The target is a universal stress protein from the bacterium Corallincola, a member of a widespread family linked to survival under stress; the sequence shown may be a single domain of it.

Target sequence: MGELSVIYKHILVAIDLGVDSAKVALRGAALARAYGAKLSFVMVEPGIGDSSLEEIELGLDLSARIQPKRQQMMAEFISDNVDYPVTGQWLMSGEMNRQVNKVITATEADLLVAGKHMDHRWFTQHTGQSLAGHVISDLLLVTLETS

The binder is an antibody Fv, a heavy-chain variable domain (H:) paired with a light-chain one (L:). Numbering runs sequentially along each chain, not by an antibody scheme.

Starting design: VH: EVQLVQSGAEVKKPGASVKVSCKASGYTFTLYFMYWVRQAPGQGLEWIGEIRTFDDETNFNEKFKSRATLTVDTSTSTAYLELSSLRSEDTAVYYCARGIGISYWGQGTLVTVSS VL: DIQMTQSPSSLSASVGDRVTITCKASQNIKELLAWFQQKPGKAPKGLIRSVSTLLSGVPSRFSGSGSGTDFTLTISSLQPEDFATYYCQQHNSRPLTFGQGTKVEIK

Predicted complex (target, then binder):
């Protein structure tokens, strides 16, 4: 009757505030509750200050302010969706796999929960590299159900 | 900005049903649950239930489970609470709130049940 | 169901006073506690999430503390606009439950 199952100790949830983020957050919190694990969140932005004509004309001040707004959006998303204690939230910028792996290392997370739509978007738009081939923890990809 | 705008006050007789709407704007509707809470006159707040806007799954306070129906229409960003078999004790202001009700609430809908 | 018990049920205080409201949960709710303000005829407005984190736009005179089952909302220097009823809410377990409220009257 010994300990025959793996128990996750720290679950990291990756979100992008896209179509699957609410379901991904729910799944991560439910798993954390089931295992009594810590729960943390990461959001990776492709870059700060994606250009628009208005942003270019207004200069560097708008670029410096975009990250604080995204941090607030991330915080509100977590506060309104997550009914489990959150150990950390990380807003990162850059390449998805590298930034997620930094947070996995920093938190010692042993499970990454991410959305299938978010993973597909990064694959097609950035490096052609999916999370499954590159993350350094166990991975759960959450899908939106089709009817 | 974020707004939750509810339908107007209703007067109902015992045994009837009421359907309260909550139209959301200023955010991506499917990113958050919709919660429903009520407040009887001069009383505290009571949680009715929640609906997951991305897959229509619901969770109810057991007190309301047999009489309450929660639905959403994502094409209009609108959530609905229907409460059937109304009693005088159901007289209250009914609120919708985004997610677990931390950040944003609707203005409330007074439902009065009297013979 | 988790019962949330607030004290006091009401209080009167002068502008500038420090006000303390307590909330007790019937079981451990971890840090899954929020505080709300409600003015007459209005919807509740969120003040604090996760025990101590102020929501955007909430004045710094509001603060929260506690853990487990015992929680406190503090207003460090009461202002005339702080006249309201205050509620705590737990979201550790369904059904979500609220304290019965604490009415704060400005003398």
């Amino acid at each position: 009757m010994g300990e025959l199952s793996v128990i996750y100790k720290h679950i990291l949830v990756a979100i992008d505030l896209g179509v699957d983020s609410a379901k991904v957050a729910l799944r991560g919190a439910a798993l954390a509750r089931a295992y009594g694990a810590k729960l943390s969140f990461v959001m990776v932005e492709p870059g700060i200050g994606d250009s628009s004509l208005e942003e270019i004309e207004l200069g560097l001040d708008l670029s410096a302010r975009i990250q604080p707004k995204r941090q607030q959006m991330m915080a509100e998303f977590i506060s309104d969706n997550v009914d489990y204690p959150v150990t950390g939230q990380w807003l990162m910028s850059g390449e998805m796999n590298r930034q997620v792996n930094k947070v996995i290392t920093a938190t010692e997370a042993d499970l990454l929960v991410a959305g299938k739509h978010m993973d597909h978007r990064w694959f097609t738009q950035h490096t052609g590299q999916s999370l499954a081939g590159h993350v350094i923890s166990d991975l759960l990809l959450v899908t939106l159900e089709t009817s | 900005e974020v707004q939750l705008v509810q339908s107007g006050a209703e007067v109902k007789k015992p045994g009837a049903s009421v359907k309260v709407s909550c139209k959301a704007s200023g955010y991506t509707f499917t990113l958050y649950f919709m919660y429903w809470v009520r407040q009887a006159p001069g009383q505290g707040l009571e949680w009715i239930g929640e609906i997951r806007t991305f897959d229509d799954e619901t969770n109810f306070n057991e007190k309301f489970k047999s009489r309450a129906t929660l639905t959403v229409d994502t094409s209009t960003s609108t959530a609905y609470l229907e409460l059937s078999s109304l009693r005088s004790e159901d007289t209250a202001v009914y609120y919708c709130a985004r997610g677990i009700g931390i950040s944003y609430w609707g203005q409330g809908t007074l439902v009065t049940v009297s013979s | 169901d988790i019962q949330m018990t607030q004290s006091p049920s009401s209080l009167s205080a002068s502008v500038g006073d420090r006000v303390t409201i307590t909330c007790k949960a019937s079981q451990n709710i971890k840090e899954l506690l929020a505080w709300f303000q409600q003015k007459p005829g209005k919807a509740p407005k969120g003040l604090i999430r996760s025990v101590s984190t102020l929501l955007s736009g909430v004045p710094s005179r509001f603060s929260g503390s506690g853990s487990g089952t015992d929680f406190t909302l503090t207003i460090s220097s009461l202002q005339p606009e702080d006249f309201a009823t205050y509620y705590c809410q737990q979201h550790n377990s369904r059904p979500l439950t609220f304290g019965q409220g604490t009415k704060v009257e400005i003398k």

Residues written without a chain prefix belong to the target. The site combines helical residues (Ser21, Ala22, Lys23, Leu26, Arg33, Ala75, Glu76, Phe77, Ser79, Asp80 and Asn81) with loop residues (Leu17, Gly18, Val82, Asp83, Tyr84 and Pro85). It therefore offers acidic groups, a few basic ones and scattered hydrophobic surface. All structures and binding effects described here were computed from models, and none has been tested by experiment.

### Variant 1: H:Ile102→Leu

This substitution in CDR-H3 gave higher predicted affinity than the starting design, and the variant became the running best. H:Ile102 had made only marginal contact with the target's Ser79 and Asp80, and H:Leu102 made no steady contact at all. The two side chains are equally hydrophobic and similar in size, so the modeled contacts do not explain the gain.

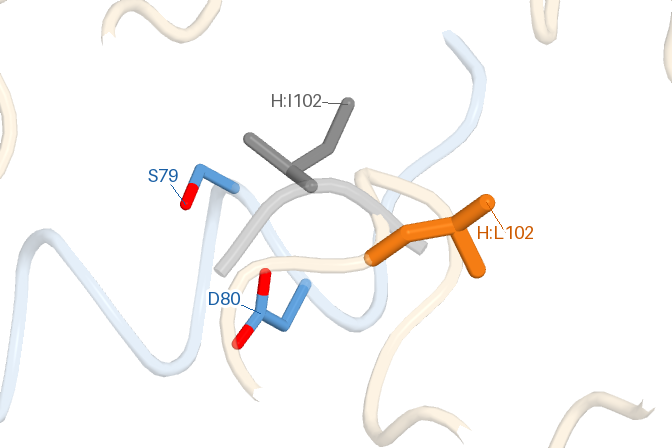
H:Ile102→Leu beside target residues Ser79 and Asp80, with the old side chain in gray, the new one in orange and the target in blue. Each close-up shows one of several predicted models, with close polar atoms joined by dashes; some don't hold up in repeat predictions, and the text doesn't count them.

### Variant 2: L:Asn92→Phe

Predicted affinity increased again when this CDR-L3 position was changed, and the substitution was carried forward. L:Asn92 had only grazed the target's Arg33. L:Phe92 made a backbone hydrogen bond to Arg33 and lay against Pro85, while H:Phe33 gained contact with Leu26. A likely reason is that the aromatic ring suits the nonpolar surface of Pro85 better than a small polar amide does.

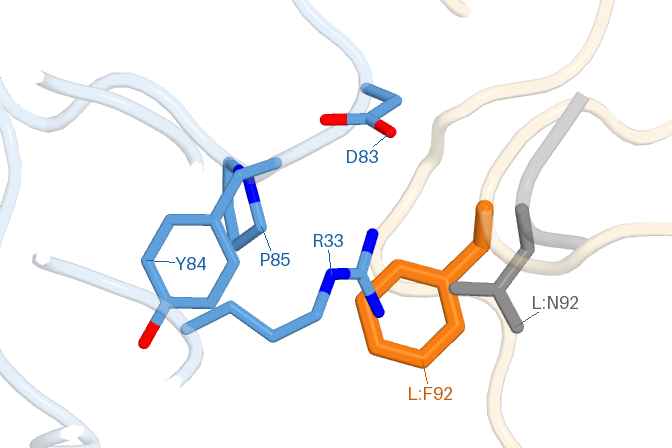
L:Asn92→Phe with target residues Arg33, Asp83, Tyr84 and Pro85.

### Variant 3: H:Ile100→Asp

The substitution, in the middle of CDR-H3, caused a large decrease in predicted affinity, so the running best was retained. H:Ile100 had shared a backbone-to-backbone hydrogen bond with the target's Asp80 and touched the side chains of Asp80 and Asp83. The variant had no reliably modeled pose, so its own contacts cannot be described. Repulsion is a plausible cause, since the change placed a negative charge where two target aspartates were close by.

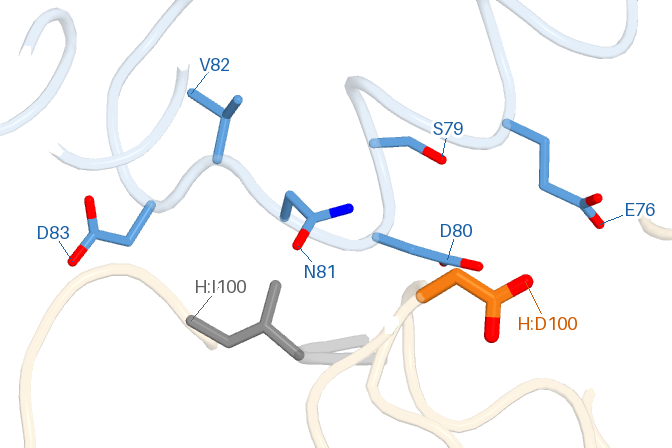
H:Ile100→Asp, laid onto the earlier design's pose, with target residues Glu76, Ser79, Asp80, Asn81, Val82 and Asp83.

### Variant 4: L:Leu32→Asp

Predicted affinity was lower with this CDR-L1 substitution, and it was not kept. L:Leu32 had rested against the target's Asp83 and Tyr84, whereas L:Asp32 held no steady contact. The modeled pose also shifted: H:Tyr32 and H:Arg98 lost their contacts with Asp80, and H:Phe33 lost Leu26, while H:Thr28 reached Val19 and H:Tyr32 reached Met73 and Glu76. Exchanging a hydrophobic side chain for an acidic one near Asp83 probably disfavored the original arrangement.

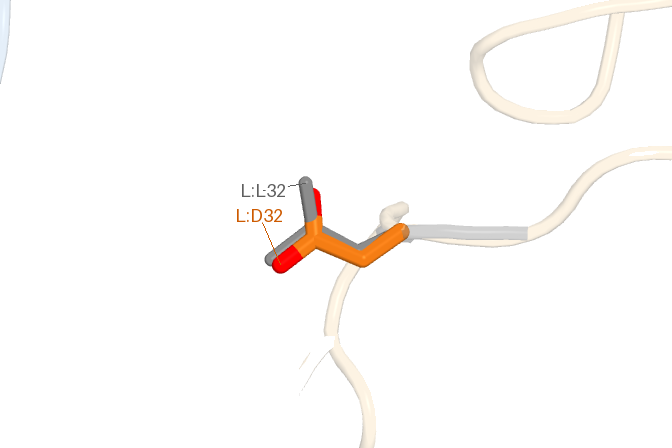
L:Leu32→Asp, with the old binder laid onto the new pose and no target residue close enough to be drawn.

### Variant 5: L:Lys30→His

Here, also in CDR-L1, predicted affinity was essentially unchanged, and the running best stayed as it was. Both L:Lys30 and L:His30 lay against the target's Pro85, and H:Phe54 additionally touched Leu144. The preserved contact with Pro85 is consistent with the flat result, and suggests that the lysine's full charge was not essential.

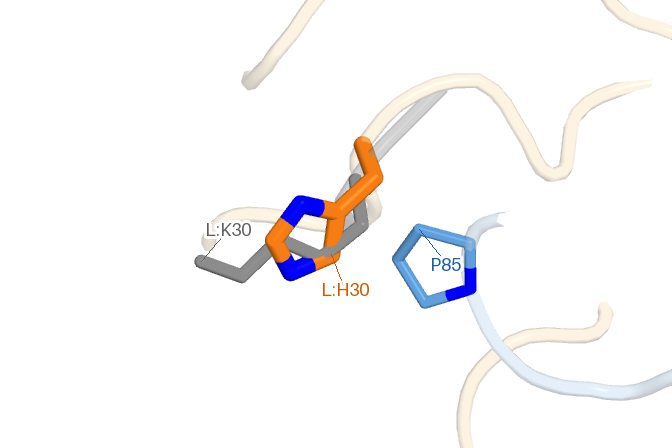
L:Lys30→His beside target residue Pro85.

### Variant 6: H:Tyr32→Trp

A large decrease in predicted affinity followed this CDR-H1 substitution, which was set aside. Both the old tyrosine and the new tryptophan contacted the target's Phe77 and Asp80. The recorded difference lay next door, where H:Phe33 lost Leu26. Tryptophan's greater bulk may have fitted poorly, but the contacts alone do not account for so large a drop.

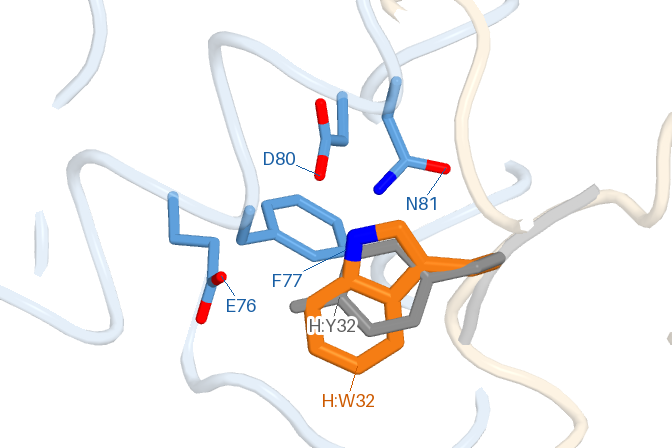
H:Tyr32→Trp with target residues Glu76, Phe77, Asp80 and Asn81.

### Variant 7: L:Arg49→Lys

This light-chain framework substitution left predicted affinity about level, and the running best was unchanged. L:Arg49 had hydrogen-bonded through its side chain to Ser79 and to the backbone of Ala75 on the target. L:Lys49 kept the Ser79 bond and contact but not the one to Ala75. Lysine is also long and positively charged, which probably explains why it served as a near-equivalent.

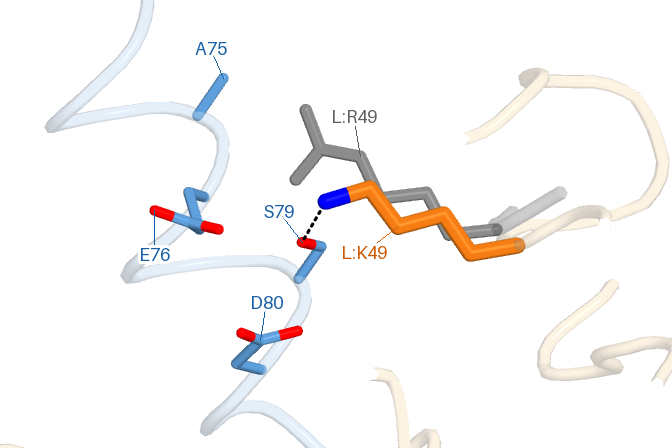
L:Arg49→Lys with target residues Ala75, Glu76, Ser79 and Asp80.

### Variant 8: H:Phe54→Gln + L:Arg49→Tyr

Together, these substitutions in CDR-H2 and the light-chain framework gave lower predicted affinity, and neither was carried forward. H:Phe54 had covered the target's Ala22 and Lys23; H:Gln54 instead hydrogen-bonded to the backbone of Val19. L:Tyr49 touched Ala75 and Ser79 but lost the arginine's hydrogen bonds to both. New backbone hydrogen bonds from H:Gly101 and H:Leu102 to Asp80 did not make up the difference. The pair cannot show which change did the harm.

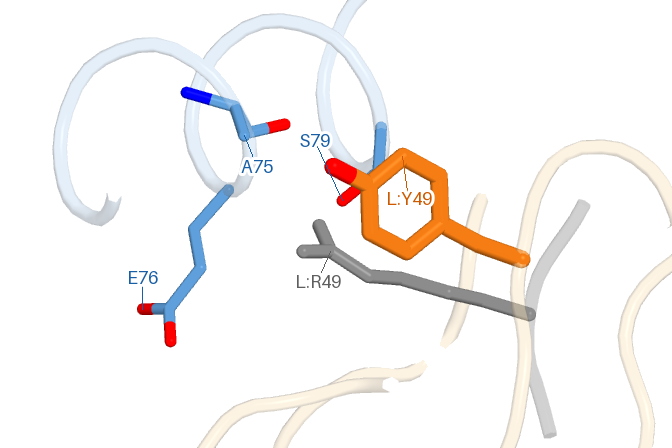
L:Arg49→Tyr with target residues Ala75, Glu76 and Ser79.

### Variant 9: H:Arg52→Asn

Predicted affinity decreased greatly with this change in CDR-H2, and the running best was kept. H:Arg52 had lain against the target's Leu26, while H:Asn52 had no steady contact. Nearby, H:Phe54 gave up Ala22 and touched Leu144 instead. Asparagine is much shorter than arginine, so lost reach is the likeliest reason.

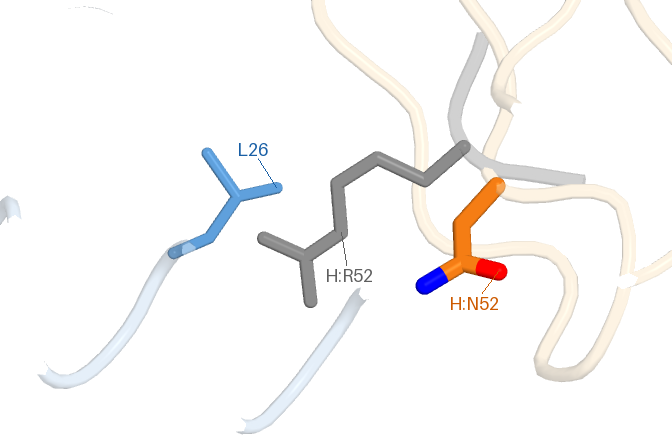
H:Arg52→Asn beside target residue Leu26.

### Variant 10: H:Phe54→Leu

Tested alone, this CDR-H2 substitution gave lower predicted affinity and was dropped. The phenylalanine had rested on the target's Ala22 and Lys23; the leucine made only slight contact with Val19, Asp20 and Lys23. Leucine is still hydrophobic, which suggests that the size or aromatic character of phenylalanine matters here.

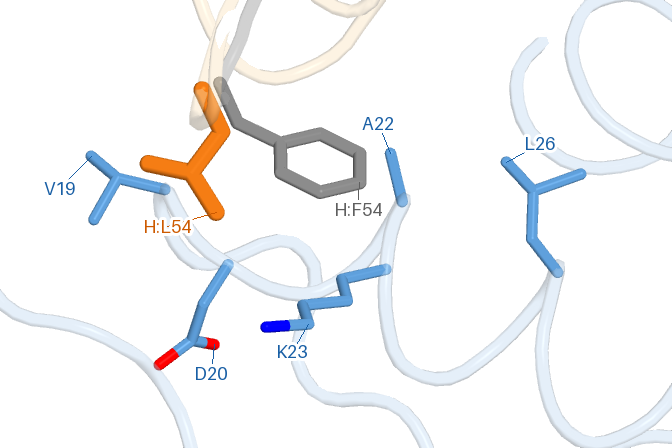
H:Phe54→Leu with target residues Val19, Asp20, Ala22, Lys23 and Leu26.

### Variant 11: H:Tyr32→Asp + H:Arg98→Tyr

With CDR-H1 and CDR-H3 changed together, predicted affinity was far lower, and the running best remained in place. H:Tyr32 had contacted the target's Phe77 and Asp80, and H:Arg98 had formed salt bridges with Glu76 and Asp80. No dependable pose was obtained for the variant. The pair removed a positive charge and added a negative one facing an acidic patch, a likely liability, though the two effects cannot be separated.

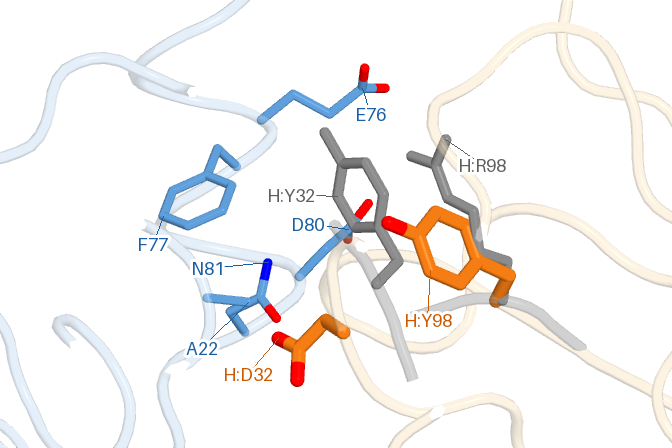
H:Tyr32→Asp and H:Arg98→Tyr, laid onto the earlier design's pose, with target residues Ala22, Glu76, Phe77, Asp80 and Asn81.

### Variant 12: L:Phe92→Tyr

Predicted affinity barely moved with this substitution in CDR-L3, and L:Phe92 was retained. Both residues made the backbone hydrogen bond to the target's Arg33. The phenylalanine side chain touched Pro85, whereas the tyrosine touched Arg33. Since both are aromatic and similar in size, a near-neutral exchange is unsurprising.

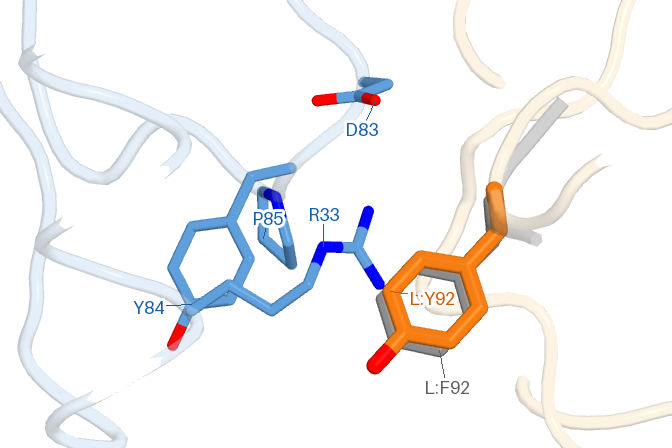
L:Phe92→Tyr with target residues Arg33, Asp83, Tyr84 and Pro85.

### Variant 13: H:Tyr104→Asp

This substitution, late in CDR-H3, brought a large decrease in predicted affinity and was rejected. H:Tyr104 had touched the target's Glu76 and hydrogen-bonded to it. H:Asp104 formed a salt bridge with Lys69 but sat close to Glu76, and H:Phe33 lost Leu26. Repulsion between the two acidic side chains probably outweighed the new salt bridge.

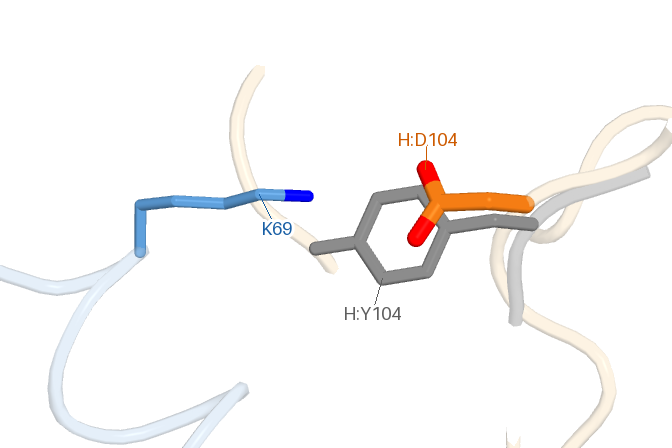
H:Tyr104→Asp, with the old binder laid onto the new pose, beside target residue Lys69.

### Variant 14: H:Phe33→Gln + H:Phe54→Met

Predicted affinity was lower for this pair, in CDR-H1 and CDR-H2, so the running best stood. H:Gln33 still touched the target's Leu26, as H:Phe33 had. H:Met54 kept contact with Lys23 but lost Ala22. The reduced contact at position 54 may have contributed, but the individual effects were not isolated.

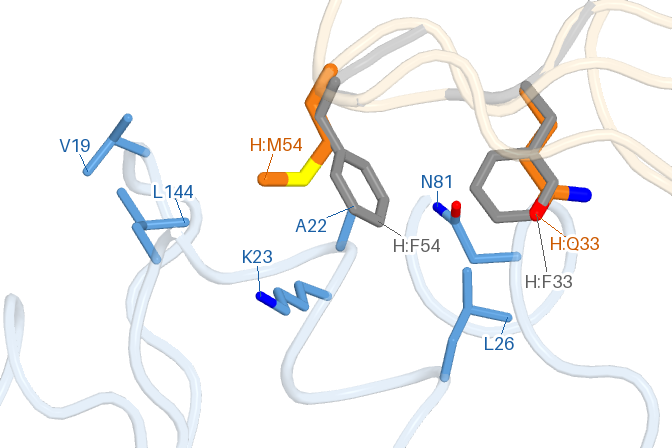
H:Phe33→Gln and H:Phe54→Met with target residues Val19, Ala22, Lys23, Leu26, Asn81 and Leu144.

### Variant 15: H:Phe33→Leu + L:Lys30→Tyr

These substitutions in CDR-H1 and CDR-L1 together gave higher predicted affinity, and the variant became the running best. H:Leu33 maintained contact with the target's Leu26, and L:Tyr30 maintained contact with Pro85. Both new side chains can make nonpolar contacts, but the recorded contacts hardly changed. They neither explain the gain nor show which substitution produced it.

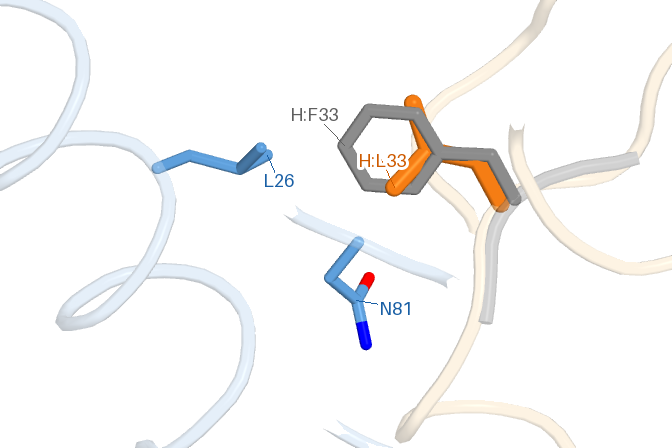
H:Phe33→Leu with target residues Leu26 and Asn81.

### Final design

The last variant was the best overall, with predicted affinity far higher than that of the starting design. It carries H:Ile102→Leu, L:Asn92→Phe, H:Phe33→Leu and L:Lys30→Tyr, and its interface was modeled with confidence.

Final design: VH: EVQLVQSGAEVKKPGASVKVSCKASGYTFTLYLMYWVRQAPGQGLEWIGEIRTFDDETNFNEKFKSRATLTVDTSTSTAYLELSSLRSEDTAVYYCARGIGLSYWGQGTLVTVSS VL: DIQMTQSPSSLSASVGDRVTITCKASQNIYELLAWFQQKPGKAPKGLIRSVSTLLSGVPSRFSGSGSGTDFTLTISSLQPEDFATYYCQQHFSRPLTFGQGTKVEIK

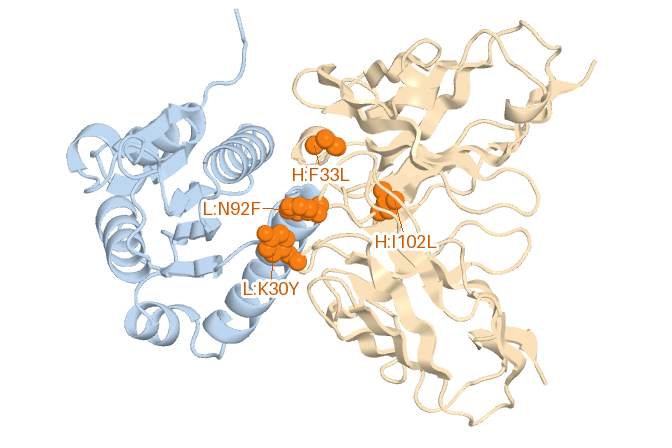
The whole final complex, with the target in pale blue, the binder in pale orange and the side chains that differ from the start as orange spheres.

### What this target wants from a binder

The predictions favor a heavy chain that answers the acidic patch around Glu76 and Asp80 without adding negative charge. H:Arg98 supplies salt bridges there, although its replacement was tested only alongside another change. H:Ile100 and H:Tyr104 should stay free of acidic substitutions, and H:Tyr32 tolerated neither tryptophan nor, in a pair, aspartate.

Around Leu26, Ala22 and Lys23, the predictions favor a long side chain at H:52, where arginine far outperformed asparagine, and phenylalanine at H:54. Leucine was worse there on its own, and glutamine and methionine appeared only in weaker pairs. Leucine at H:33 belongs to the best design, but its separate value is unknown.

On the light chain, an aromatic residue at L:92 is favored near Arg33 and Pro85, with phenylalanine and tyrosine nearly equal. L:32 should remain hydrophobic rather than acidic beside Asp83 and Tyr84. At L:49, either arginine or lysine appears suitable next to Ser79, while tyrosine is doubtful. L:30 accepts lysine or histidine against Pro85, and tyrosine there was part of the final gain. H:Leu31, H:Ser103 and L:Arg94 also contact the target in the final model, but they were never varied, so their importance remains open.